# Nanobody substitutions against a nuclear transport factor 2 family protein

The target was a nuclear transport factor 2 family protein from Bacteroidota, possibly a single domain of it. The modelled site consisted mainly of helices and neighbouring loops. None of these nanobodies was made or assayed, and all structures and binding effects are predictions.

Target sequence: MRNLILFICGFFGMLATQAQSQPTEQAIMEPVVRLFTGMNKGDSAMVHSAFANEITMATVTRDKAGNVVVRRENSLAGFLKAIATPRPEPLSEPIWNTKIEVDGNFAQVWTDYAFYVGKKFSHCGVDAFQLVNTGSGWKIIHLADTRRTTDCNVPTSVSDQFK

Starting nanobody: EVQLVESGGGVVQPGGSLRLSCAASGFTFSRASMYWYRQAAGIERELIASIDTEGGTDYVDSVKGRFTISRDNSENTMYLQMNSLRAEDTGLYYCAALTLPIKGGVIYPGKEYWGQGTLVTVSS

The two are predicted to dock like this:
Amino acid sequence: MRNLILFICGFFGMLATQAQSQPTEQAIMEPVVRLFTGMNKGDSAMVHSAFANEITMATVTRDKAGNVVVRRENSLAGFLKAIATPRPEPLSEPIWNTKIEVDGNFAQVWTDYAFYVGKKFSHCGVDAFQLVNTGSGWKIIHLADTRRTTDCNVPTSVSDQFK
Amino acid sequence: EVQLVESGGGVVQPGGSLRLSCAASGFTFSRASMYWYRQAAGIERELIASIDTEGGTDYVDSVKGRFTISRDNSENTMYLQMNSLRAEDTGLYYCAALTLPIKGGVIYPGKEYWGQGTLVTVSS
């Protein structure tokens, strides 16, 4: 009887540890999910609401010659205009292997992604976010991505949804 | 079954006030971000206010200072207090919910839940 209680308490202690992580990580991920949802719906106001007023973005790719190219932006204007442009097919950006690091009012999110136009695969890479919370909720201050069309390792559970 | 049911719409004169409610069921309300959208005739539905799981709020410029979004997690209800209403506020008001993805899994562009809408008419 006493040994059985000790086993149960130890096991439940481990389960309770797993359950404690959710509120802060959920709050940090909310603007990230809002961004992808707004992109999917063509809702540029929703996308805009995920970002702080002043932001930076970077995209790291390779050109046809194989050289690394870094494209930098300090404004959402072009991105928001592209989202607001009507399209026959929705844009979808599923993510997986998501990692979150937090220090007080600052967080970063590192995640694998694939990008689809309708059901057509476009590219894959990593999204890297930096977020802050200044009292009105978490907002994205920096978004970097890589882009490639090979070595994507898209999970079958993801790719099956676009067939 | 997820349900979002809006109420509180009606006819009001310019300068008047209305309070909209969105009663939610079928999901863990406290873990969802909540939104109000507005659709005027002949216009695409637009996001006007949001409230996150920690109570953080955001508004489009056209409603800032006039509209207040709030939530009551004990009643699974979101609210929109609309003051100083104008004719251009006339439209169908929808609530929406966005839940976070299942842990350890793949996250897609959010699958959101929508209400049926409640009509607000601002006319003299």

Numbering is sequential along each chain and follows no antibody scheme. Each variant was built from and compared with the incumbent, the best design at that point.

## CDR3 and CDR2 side chains

The first variant carried L98→N in CDR3, where the leucine's contacts were unknown because the starting nanobody could not be placed reliably on the target. Predicted affinity fell. The variant's placement was also uncertain, leaving no structural explanation.

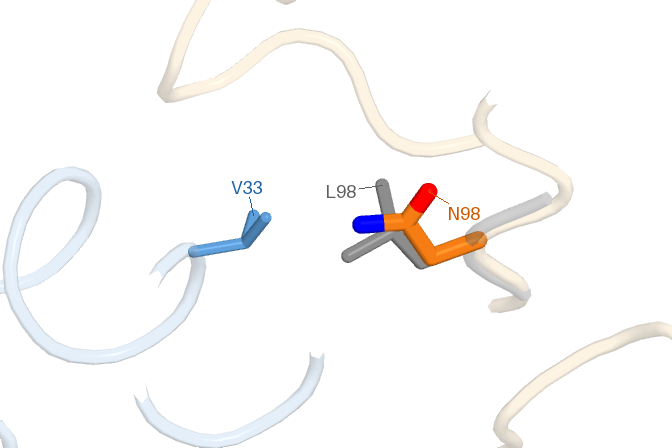
L98→N near target V33, with the old binder laid onto the new pose, the old side chain gray, the new one orange and the target blue. The close-ups each come from a single predicted structure, whose polar contacts are dashed; the text goes by what most predictions agree on, which may be fewer bonds.

E54→S removed a CDR2 negative charge whose partners were likewise unknown. The prediction hardly moved. No dependable binding geometry emerged, and the starting design remained the incumbent.

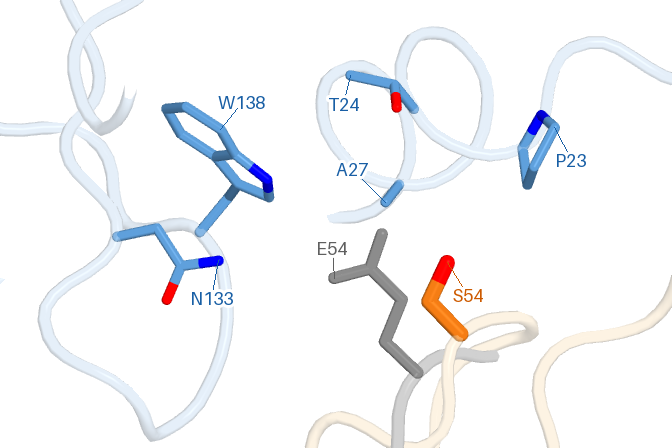
E54→S with target P23, T24, A27, N133 and W138.

E112→V replaced another glutamate with undefined contacts, this time in CDR3. Predicted affinity rose sharply, and the variant became the incumbent. The nanobody now took a defined position, with its valine grazing target T37. So slight a contact suggested that removing the carboxylate mattered more than any new packing.

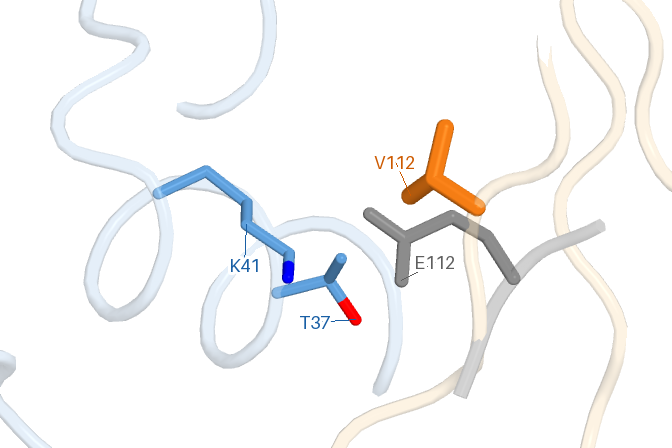
E112→V with target T37 and K41.

## Contacts around target Q161 and Q26

Y108→F removed the hydroxyl from a CDR3 tyrosine that lay against target P94 and Q161 and hydrogen-bonded to the S157 backbone. The variant came out level in the prediction and was not kept. Phenylalanine preserved both packing contacts and added target V158, so the ring appeared sufficient.

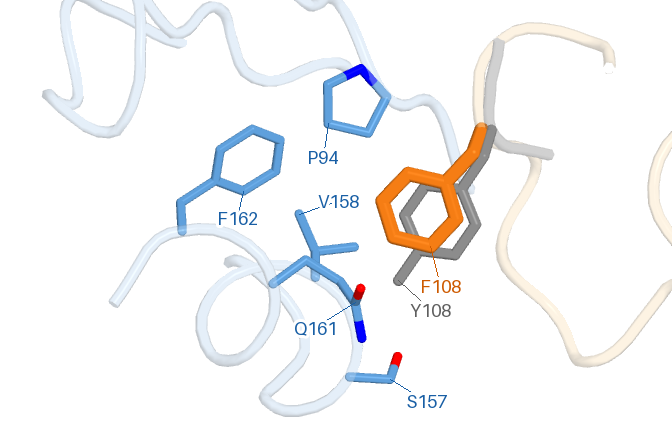
Y108→F with target P94, S157, V158 and Q161.

R31→N/K103→Q neutralized a CDR1 arginine resting on target Q26 and a CDR3 lysine brushing target Q161. Predicted affinity was essentially unchanged, and the incumbent stood. Binder N31 only skimmed Q26, Q103 had no stable partner, and binder D58 gained packing against target K139. Neither of the removed charges seemed essential.

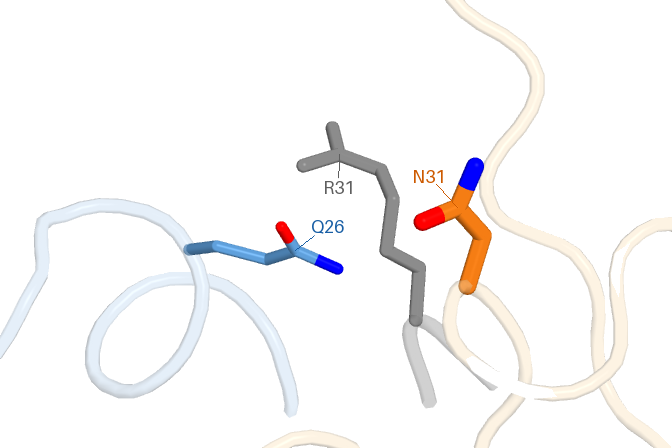
R31→N with target Q26.

## CDR2 against target E30 and K139

D52→T replaced a CDR2 aspartate that sat close to the similarly charged target E30. This variant came out far ahead in the prediction and was carried forward. Threonine packed against E30, binder T53 gained backbone and side-chain hydrogen bonds to it, and binder L100 also made contact, while binder S33 and Y35 lost their bonds to it. Relieving the charge repulsion probably let CDR2 settle against the glutamate.

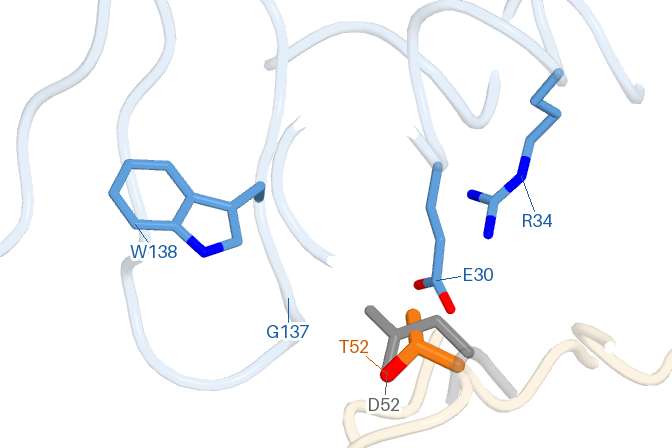
D52→T with target E30, R34, G137 and W138.

T53→H/D58→Y altered both the threonine bonded to target E30 and an aspartate that formed a salt bridge with target K139. Predicted affinity held steady, and neither substitution was retained. The histidine lay against target Q26 and A27, and the tyrosine against S49. New hydrogen bonds from binder S33, S50 and T57 to target E30, R34 and S136, respectively, may have helped offset the losses.

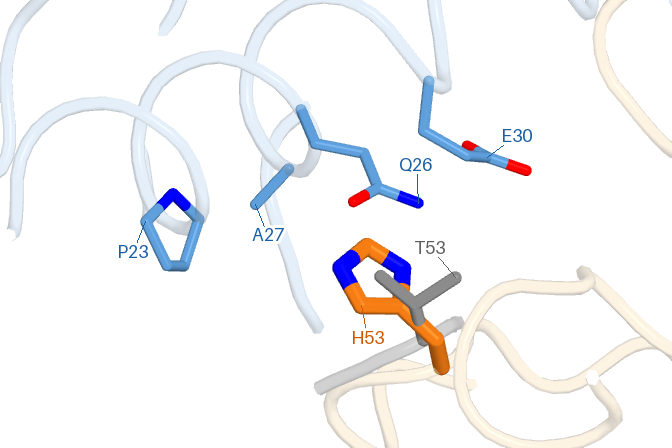
T53→H with target P23, Q26, A27 and E30.

D58→Y alone replaced the partner of target K139 while leaving binder T53 intact. It roughly tied with the incumbent in the prediction, so aspartate stayed. Tyrosine again met target S49, and binder L47 gained contact with target M46, suggesting that packing could stand in for the salt bridge.

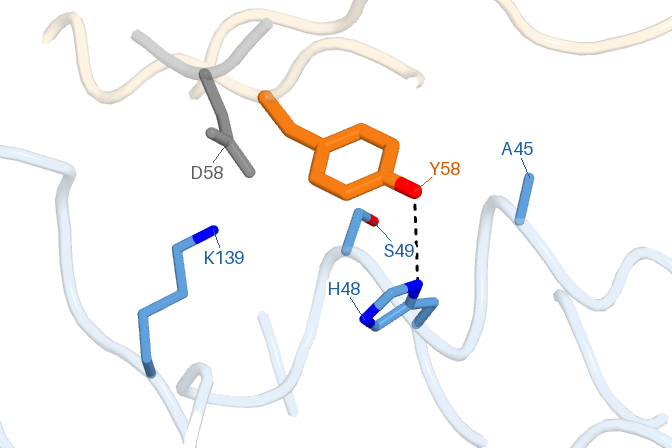
D58→Y with target A45, H48, S49 and K139.

## Target I95 and the helix bearing E30

R31→K/I107→L changed the arginine lying on target Q26 and a CDR3 isoleucine that both packed against target I95 and shared a backbone hydrogen bond with it. The pair came out behind in the prediction. Lysine made no lasting contact, while leucine kept both I95 interactions and added target V33. Since position 31 had tolerated asparagine, the loss of isoleucine's β-branched shape was a plausible cause, but neither substitution was examined alone.

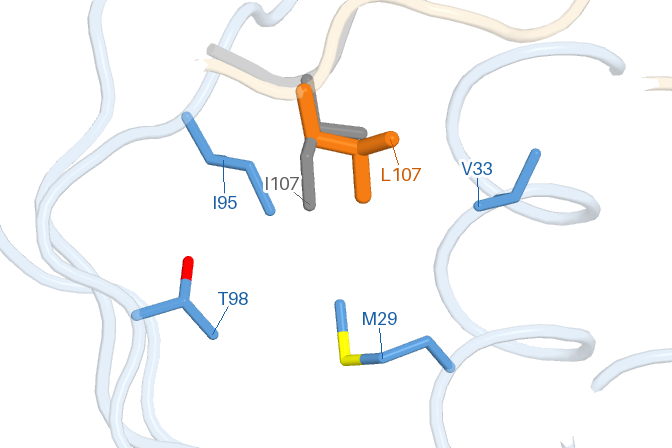
I107→L with target M29, V33, I95 and T98.

L100→A shortened a CDR3 leucine in contact with target E30 and V33. Predicted affinity rose, making this the incumbent. Alanine retained only V33, and binder T52 also lost its packing against E30. These losses did not explain the gain, although withdrawing a bulky nonpolar group from beside a carboxylate may have helped.

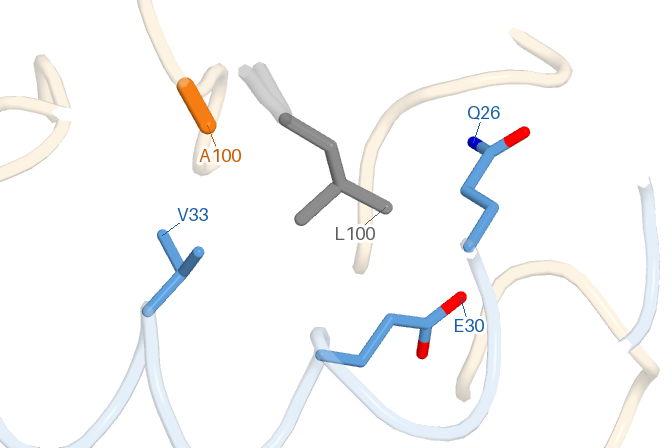
L100→A with target Q26, E30 and V33.

T53→N exchanged the threonine that packed against and hydrogen-bonded to target E30. A fall in predicted affinity followed. Asparagine merely grazed target Q26, and binder T57 lost its bond to target S136, although binder S33 and T52 regained E30 contacts and S50 bonded to target R34. Histidine had also given up position 53's bonds to E30, but its fuller packing may have compensated where asparagine could not.

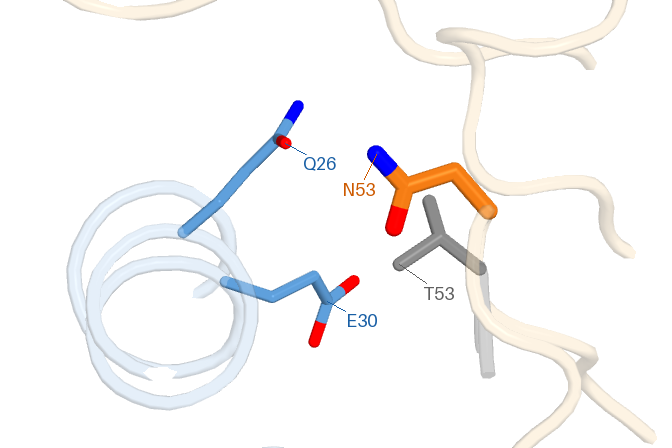
T53→N with target Q26 and E30.

## Target loops around P94 and S136

P109→H replaced a CDR3 proline seated against target N40 and S92. The prediction showed no clear difference, and proline was kept. Histidine contacted target F36, T37 and N40 and hydrogen-bonded to N40, gains perhaps balanced by losing the S92 contact and proline's rigidity.

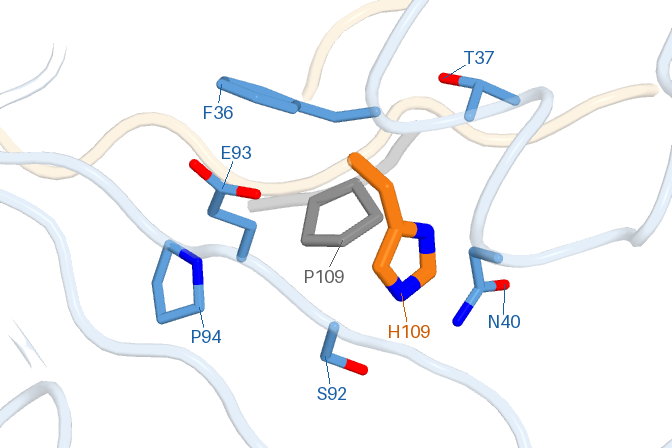
P109→H with target F36, T37, N40 and S92.

R31→S/Y108→F changed the arginine, by now only brushing target Q26, and the tyrosine that engaged target P94, Q161 and the S157 backbone. Predicted affinity stayed about the same, leaving the incumbent in place. Serine touched Q26 just as lightly, and phenylalanine again traded the hydrogen bond for target V158, consistent with a dispensable hydroxyl.

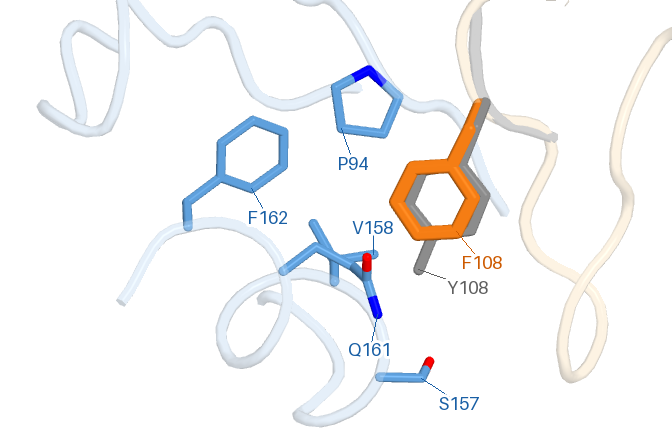
Y108→F with target P94, S157, V158, Q161 and F162.

G56→S/P101→R replaced a CDR2 glycine that skimmed target G135, S136 and G137, together with a CDR3 proline lacking a stable target partner. The variant came out ahead in the prediction, and both substitutions were carried forward. Serine packed against S136, while arginine found no regular partner. Binder L98 gained target M46, but binder T57 lost its bond to S136 and A100 left target V33. A closer fit at the serine was one possible reason, though an indirect effect of replacing the proline could not be excluded.

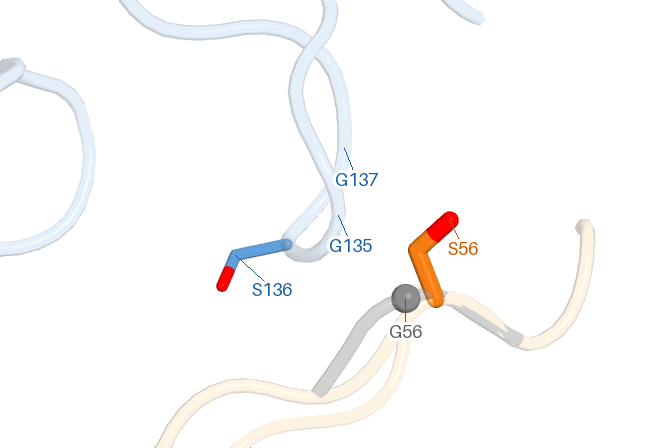
G56→S with target G135, S136 and G137.

## The helical surface at target R34, T37 and M46

L98→Y put a larger, aromatic side chain in place of the CDR3 leucine nestled against target R34, T37 and M46. Predicted affinity fell steeply. Tyrosine kept only a glancing contact with M46. Binder Y35 lost M46 and binder T53 lost its hydrogen bonds to target E30, which bonded to binder S33 and Y35 instead. The ring probably did not fit and displaced neighbouring parts of the interface.

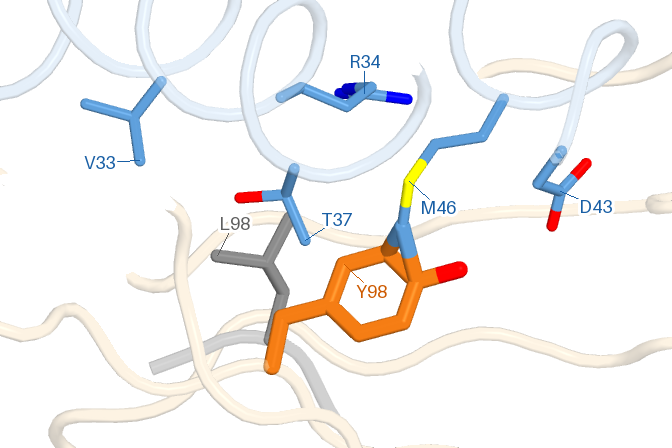
L98→Y with target R34, T37, D43 and M46.

## The interface as a whole

The best design combined D52→T/G56→S/L100→A/P101→R/E112→V. It came out far ahead of the start in the prediction, with a confidently modelled interface.

Final nanobody: EVQLVESGGGVVQPGGSLRLSCAASGFTFSRASMYWYRQAAGIERELIASITTEGSTDYVDSVKGRFTISRDNSENTMYLQMNSLRAEDTGLYYCAALTARIKGGVIYPGKVYWGQGTLVTVSS

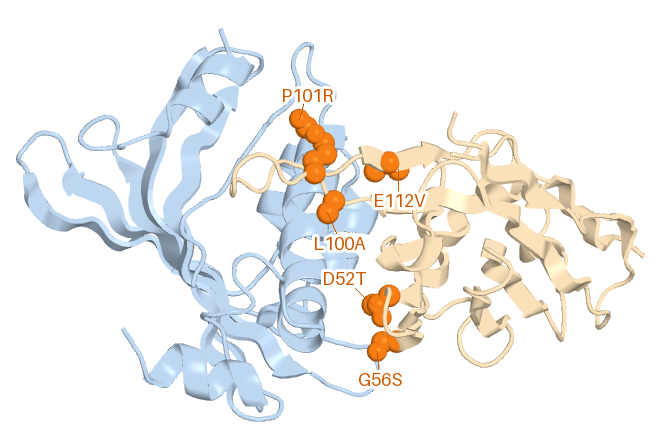
The final complex, with the target pale blue, the binder pale orange and side chains that differ from the start as orange spheres.

The predictions most strongly favored uncharged side chains over acidic ones at two binder positions: threonine at 52, near target E30, and valine at 112, which ended up against target K41. Around E30 they also favored a hydrogen-bonding threonine at 53 and a small residue at 100. Position 98 was best served by a medium-sized aliphatic side chain against target R34, T37 and M46. Serine at 56 and arginine at 101 were supported only as a pair.

Binder I107 paired its backbone with target I95, while either tyrosine or phenylalanine at 108 covered target P94 and Q161. Binder Y35, Y37 and G110 hydrogen-bonded to target R34, D43 and T37, respectively, but were never varied. Positions 31, 58 and 109 allowed some latitude.

The predictions argued against aspartate at 52, glutamate at 112, asparagine at 53, asparagine or tyrosine at 98, and the combination R31→K/I107→L. Overall, they favored a binder that offered target E30 hydrogen bonds without a close negative charge and covered the adjoining helical surface without excess bulk.